Mutating a minibinder against a DUF4332 domain-containing protein

The target is a DUF4332 domain-containing protein, or possibly one domain of it: MTYPLSQIDGLGPLAAAKLKAQGIRTTETLLERAGTYKGRKELATTTGLCEKQILVWANIADCMRIKGMGRARAELIRAAGVATVREFALRNPTRLAQAMAEANAKRKLVRVLPSEKSVGQLIERAKKLPLKISY

The starting minibinder is: MKKYYLDYISYRYGIARVYLRDRDGTRYTLIYVEDNNKAIFYNEYSEIKLKFKDFKDFLKYLRRLL

The predicted pose of the binder on its target:
Amino acid sequence: MTYPLSQIDGLGPLAAAKLKAQGIRTTETLLERAGTYKGRKELATTTGLCEKQILVWANIADCMRIKGMGRARAELIRAAGVATVREFALRNPTRLAQAMAEANAKRKLVRVLPSEKSVGQLIERAKKLPLKISY
Amino acid sequence: MKKYYLDYISYRYGIARVYLRDRDGTRYTLIYVEDNNKAIFYNEYSEIKLKFKDFKDFLKYLRRLL
């Protein structure tokens, strides 16, 4: 799935404008351009944005590739401590669903929690995604 | 044993996330997930799936890399 940059949590209008000036308008293009350290360094140089922050946004964009994930669930898994697709793909669905419920109790990120079964399906989809981010 | 340089480490929410470089500057990520003791050690080109007995066993492995 591809989304506008505005769907990336923590990516504000000024950062979006700077990325758009570099031809980056979507989560797909951000992931393509910022998936490697070289790409993130180049973007940091041309935009003035922090390389570490670009990596965070790229990882959010990467998670949003998972069919059925979307913005809200991507925010929820990050609140539960999952920063990357590879981490997500390794998680135990029961334990992760519990952590997501705990995070949502504190932050109210979704109205209806995904079921353990839905979390497991998302994890299985994540395992099938090609690697697009390296440190 | 190959030696790595530690760039970053965090351990929160039952996830250890470690960024490493080798002498040639190749960048690696090592992820350990406590809830099933699985780990993955990867770069742009390759990956190794690992399983540990517990967190202490993972730390022993990590120390041998450094």

Every structure and every effect on binding described here comes from computation, and none has been measured in an experiment.

1. What happens if the starting binder takes D35E+I40D? Its loop residue D35 lies against target R91, N92 and R95, with a salt bridge to R91 and a hydrogen bond to the N92 backbone. Binder I40, on strand 4, rests on target L90. Prediction: Computed binding goes up, and this candidate becomes the baseline. E35 keeps the salt bridge and hydrogen bond, while D40 only grazes the target and binder I31 picks up contact with L90. Target Y135 gains a hydrogen bond with the binder's L20 backbone and loses one with R27. Glutamate's extra reach may let the binder settle better, but neither mutation is tested alone.

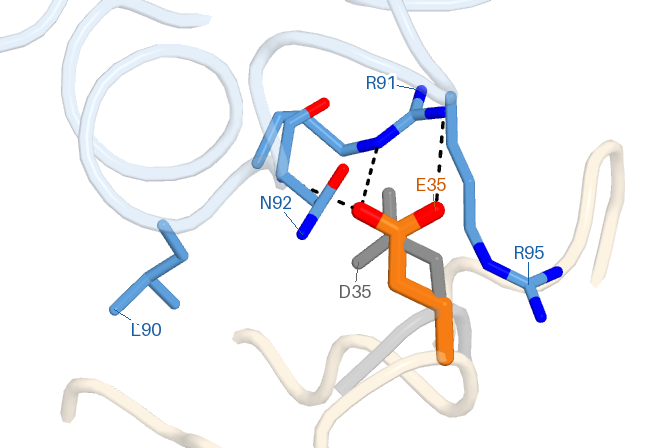
D35E is shown with target L90, R91, N92 and R95, the old side chain in gray, the new in orange and the target residues in blue. Dashes in these pictures mark polar contacts in a single prediction; a bond that most other predictions lack is treated as absent in the text.

2. What if E35D+E44D shortens two acidic loop residues? Binder E35 pairs with target R91, while E44 lies along target T36, K132, I133 and S134 and hydrogen bonds to S134. Prediction: The candidate comes out far behind. D35 keeps the salt bridge and D44 keeps the S134 bond, but the packing around position 44 disappears, as does the L20 backbone bond to target Y135. Aspartate may be too short to cover the surface that E44 reaches.

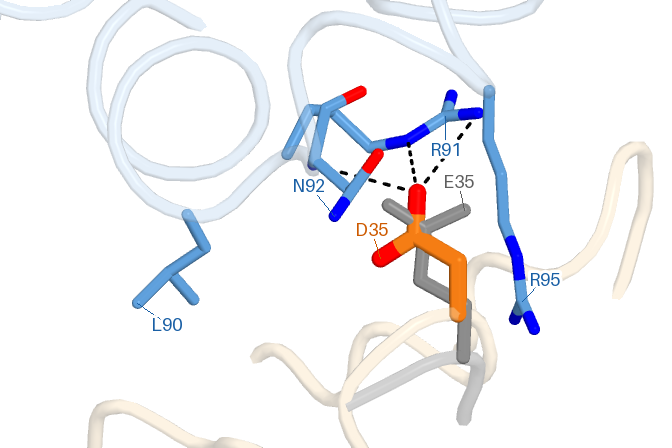
E35D is shown beside target L90, R91, N92 and R95.

3. How does R21Q+E44D compare with the baseline? Binder R21, on strand 2, only brushes target Y135, whereas E44 meets target T36 and K132 through S134. Prediction: Modelled binding is weaker. Q21 is as marginal a contact as R21, and D44 again retains just its hydrogen bond. The L20 backbone bond also goes again. Since little changes at position 21, the shortening at 44 is the likelier cause.

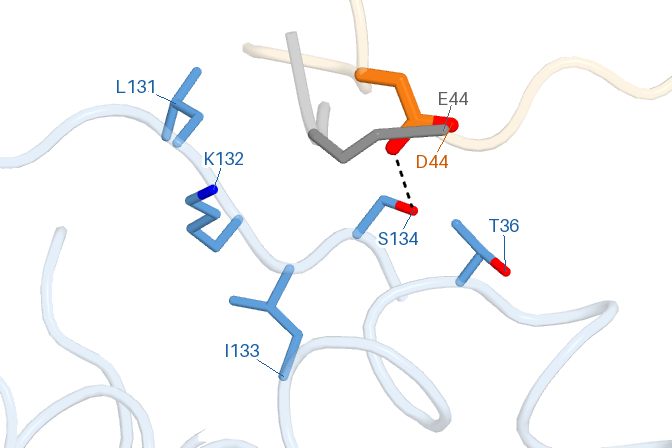
E44D is shown with target T36 and L131 through S134.

4. What does D7Y+R27I do around target Y135? Binder D7, on strand 1, touches that tyrosine and hydrogen bonds to it, and R27, on strand 3, leans against target Y37 and Y135. Prediction: Computed binding drops sharply, and the binder cannot be placed reliably, leaving no new contacts to interpret. A ring at 7 might crowd the site, or isoleucine might lack the reach of arginine.

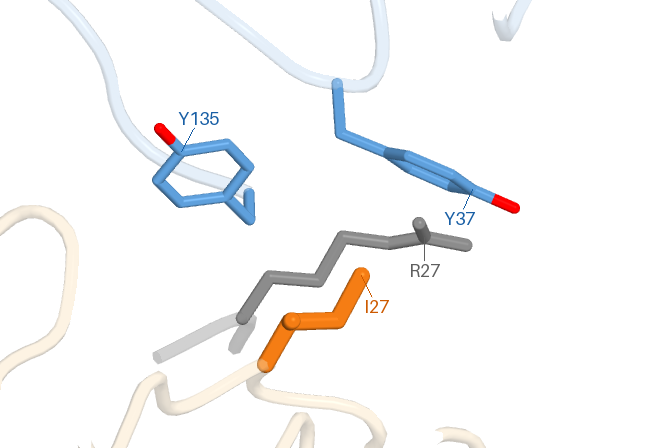
R27I appears alongside target Y37 and Y135.

5. What follows when E35N+E44S replaces two acids with smaller, neutral side chains? Binder E35 supplies the salt bridge to target R91, and E44 covers target T36 and K132 through S134. Prediction: Expected binding is greatly reduced, with no dependable model of the complex. Asparagine cannot form a salt bridge and serine offers little packing surface, so both loops may lose their hold.

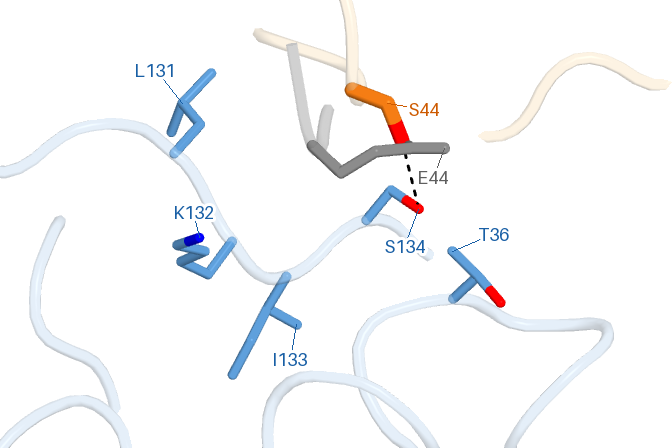
E44S is drawn with target T36 and L131 through S134.

6. How does the binder fare with Y19F+Y42E? Its Y19, on strand 2, sits against target Y135, and its Y42, on strand 4, against target R86. Prediction: This candidate falls far behind the baseline, and its position on the target is uncertain. Glutamate could in principle pair with R86, but a broad ring may suit that arginine better. The loss of the Y19 hydroxyl could also contribute.

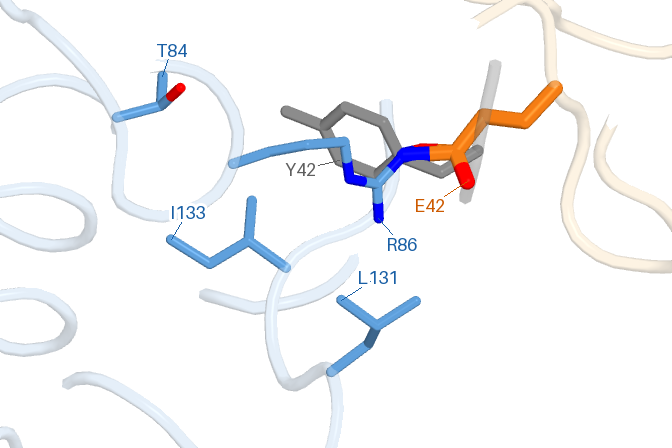
Y42E is shown among target T84, R86, L131 and I133.

7. What should we expect from Y19R+E44D? Binder Y19 contacts target Y135, and E44 contacts the preceding stretch, K132 through S134, along with T36. Prediction: Computed binding goes down a long way. R19 still meets Y135, but binder D7 and the L20 backbone lose their contacts with it, and D44 keeps only the S134 bond. Arginine may disturb the arrangement around Y135, compounding the loss of packing at 44.

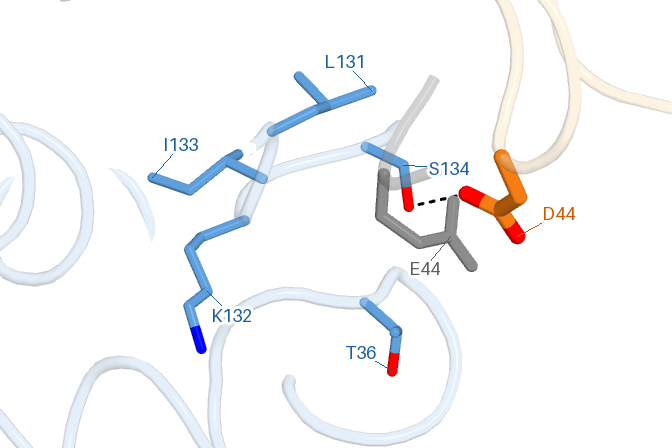
E44D appears with target T36, L131, K132, I133 and S134.

8. Does L20F+E44K, which adds a ring and reverses a charge, shift the result? Binder L20, on strand 2, bonds to target Y135 through its backbone, and E44 lies against target T36 and K132 through S134. Prediction: Modelled binding is essentially unchanged, so the baseline stays. F20 keeps the backbone bond. K44 gives up S134 but still touches T36, K132 and I133, and binder R17 gains a bond to the target's G81 backbone. This suggests that reach matters more than charge at 44.

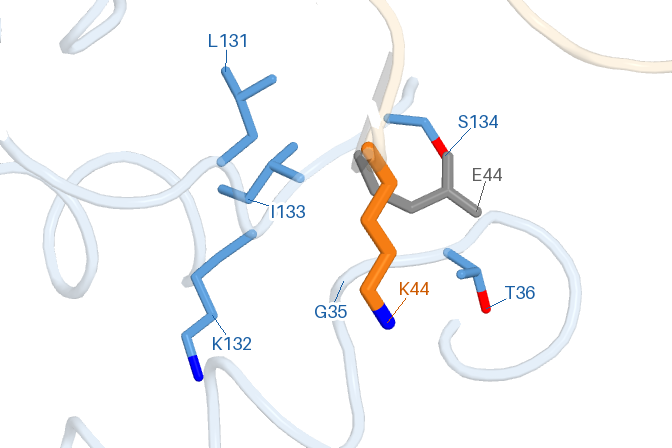
E44K is shown with target G35, T36 and L131 through S134.

9. What about L20M+E44I at the same positions? Binder L20 provides the backbone bond to target Y135, while E44 combines packing with a hydrogen bond to target S134. Prediction: The candidate comes out ahead and becomes the baseline, also carrying D35E+I40D. M20 keeps the backbone bond, and I44 rests on target K132 and I133 without bonding to S134. Binder R17 adds the G81 backbone bond and packing against target E87, and I31 reaches target R86. A nonpolar side chain plausibly suits I133 and the hydrocarbon stem of K132, although M20 may share the credit.

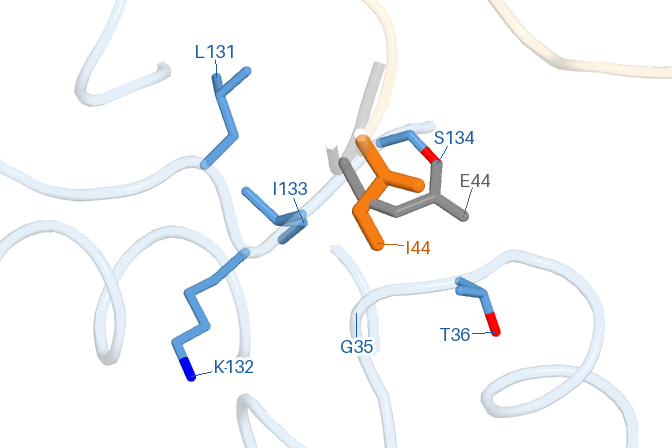
E44I is shown with target G35, T36 and L131 through S134.

10. What does E35N+N36G do to the binder loop facing target R91? E35 forms the salt bridge there and bonds to the target's N92 backbone, while N36 bonds to the backbone of target L90. Prediction: Computed binding is much weaker, and no trustworthy placement emerges. The mutations remove a charge and a hydrogen-bonding side chain, and glycine may also loosen the loop.

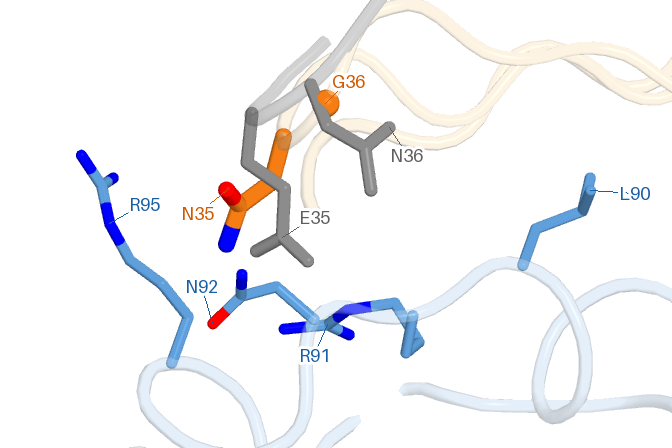
E35N+N36G is drawn beside target L90, R91, N92 and R95.

11. How does strand 2 respond to I15M+R17F? Binder I15 and R17 both touch target E87, and R17 also forms a salt bridge with it and bonds to the target's G81 backbone. Prediction: Expected binding falls steeply, leaving the bound arrangement unresolved. Phenylalanine can replace neither polar interaction and may leave E87 without a partner, though the effect of M15 cannot be separated out.

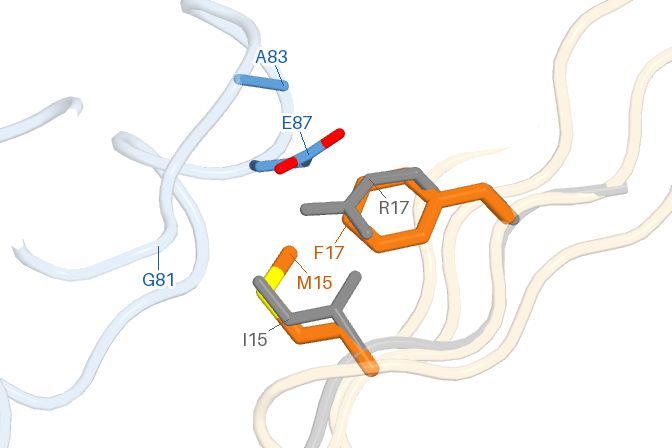
I15M+R17F, laid onto the baseline's pose, is shown with target G81, A83 and E87.

12. What comes of trimming two side chains with D7A+E47D? Binder D7 hydrogen bonds to target Y135, and E47, on strand 5, forms a salt bridge with target R86 and touches L131. Prediction: The candidate is about level with the baseline and is not carried forward. A7 touches Y135 without the bond, D47 scarcely reaches the target, and binder K49 now sits near the like-charged R86. The contacts do not explain why this costs so little, but the lost bonds appear dispensable.

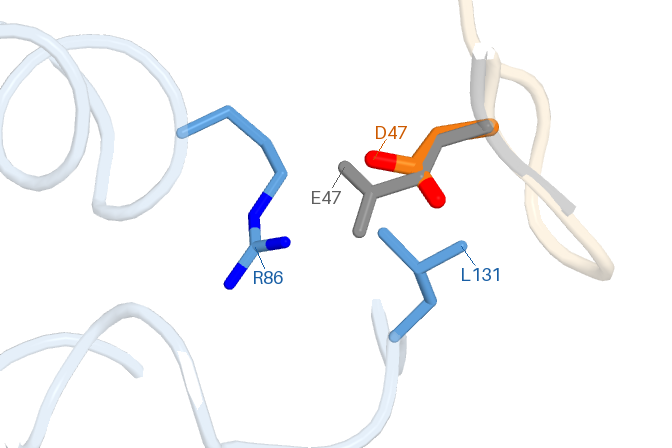
E47D is shown next to target R86 and L131.

13. And if the binder takes N43L+E47K? Its N43, on strand 4, makes only glancing contact with target L131, while E47 pairs with target R86. Prediction: Modelled binding is greatly reduced. Neither new residue keeps a steady contact, and the interface rearranges. Binder D7 and M20 lose their bonds to target Y135, and I44 leaves target K132 and bonds to R86 through its own backbone. Given that aspartate is tolerated at 47, repulsion between lysine and R86 is a plausible cause, though L43 may contribute.

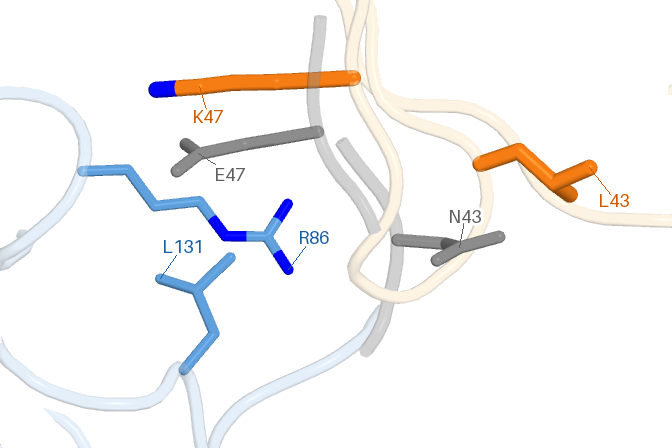
N43L+E47K appears with target R86 and L131.

14. What is the effect of V33W+N36S near target L90? Binder V33, on strand 3, nestles against that leucine, and N36 hydrogen bonds to its backbone. Prediction: The candidate finishes far behind, without a credible bound structure. Tryptophan may be too large for the space valine fills, and serine may be too short to preserve the bond.

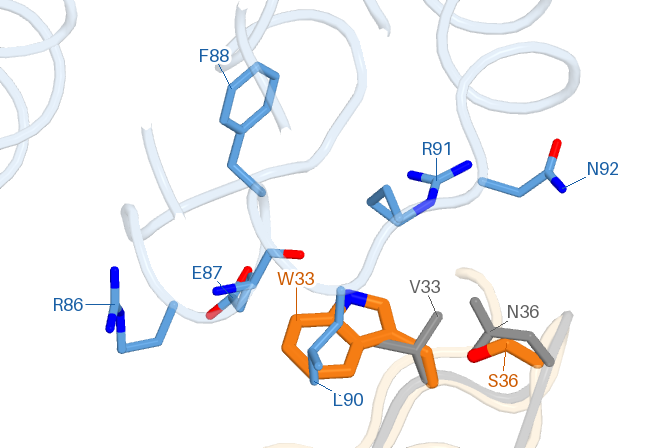
V33W+N36S is overlaid on the baseline's pose, with target R86, E87, F88, L90, R91 and N92.

15. Where does I44Q+S46M leave the design? Binder I44 lies against target K132 and I133, and S46, on strand 5, just skims target L131. Prediction: Computed binding holds about steady, and the baseline is kept. Q44 preserves the packing, adds target T36 and restores the S134 hydrogen bond, while M46 stays peripheral. A polar residue seems able to serve at 44 if it covers the same surface.

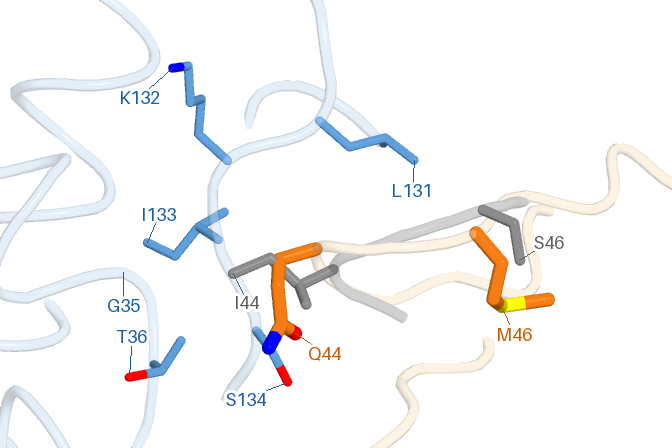
I44Q+S46M is shown with target G35, T36 and L131 through S134.

16. What if A39L+I44V enlarges one side chain and shrinks another? Binder A39, on strand 4, has only faint contact with target L90, and I44 meets target K132 and I133. Prediction: Expected binding is far weaker, and the binder's placement becomes unreliable. Valine may fall short at 44, as aspartate appears to, or leucine may crowd position 39. There are no contacts to decide between these explanations.

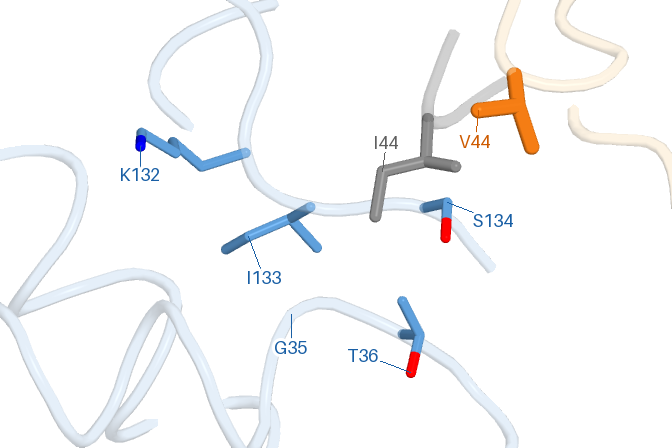
I44V is drawn with target G35, T36, K132, I133 and S134.

17. How do the larger side chains of V33R+N43F fare? Binder V33 sits against target L90, and N43 lies at the fringe of target L131. Prediction: Computed binding goes down sharply, with no well-defined complex. Arginine would bring bulk and positive charge to a nonpolar contact near target R91, which may account for the loss, although F43 could also be responsible.

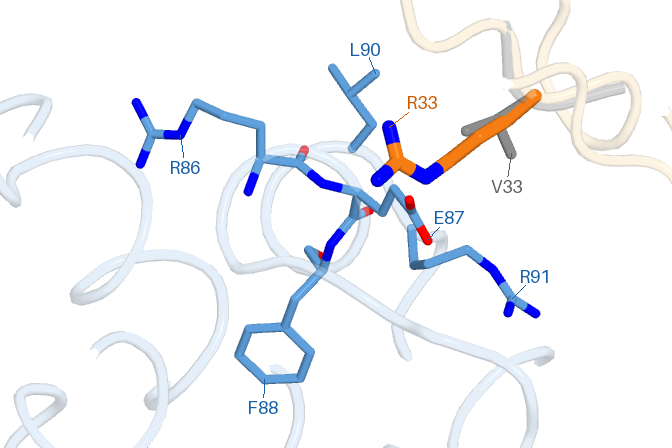
V33R, placed on the baseline's pose, is shown with target R86, E87, F88, L90 and R91.

The best design is candidate 9, which carries L20M+D35E+I40D+E44I and is predicted to bind far better than the start, with a confidently modelled interface. Its sequence is: MKKYYLDYISYRYGIARVYMRDRDGTRYTLIYVEENNKADFYNIYSEIKLKFKDFKDFLKYLRRLL

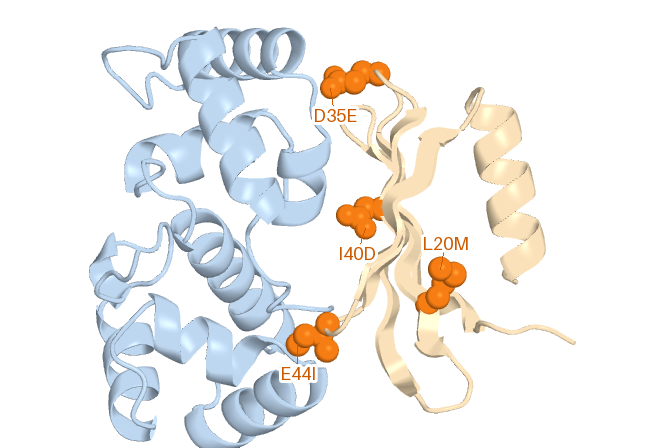
The whole final complex is shown with the target in pale blue, the binder in pale orange and the side chains that differ from the start as orange spheres.

What, then, does this target want from a binder? The predictions favor complementary charges at target E87 and R91, supplied by arginine at binder position 17 and glutamate at 35. Around target L90, they favor the modest nonpolar side chains of binder I31 and V33, with N36 bonding to the target backbone. They also favor keeping the ring of binder Y42 against target R86 and L131, and surrounding target Y135 with binder Y19, R27, a small residue at 7 and the backbone at 20.

At binder position 44, the predictions favor a side chain that reaches target K132 and I133. Isoleucine and glutamine appear in the strongest computed designs, glutamate and lysine are workable, and a hydrogen bond to target S134 seems neither necessary nor sufficient. At binder position 47, either acidic residue is tolerated.

The predictions argue against binders with aspartate, serine or valine at 44, bulky residues at 33, large nonpolar residues at 43 or lysine at 47. They also disfavor removing the charge at 17 or 35 and shortening the side chain at 36. Because every candidate changes two residues together, each of these preferences remains an inference.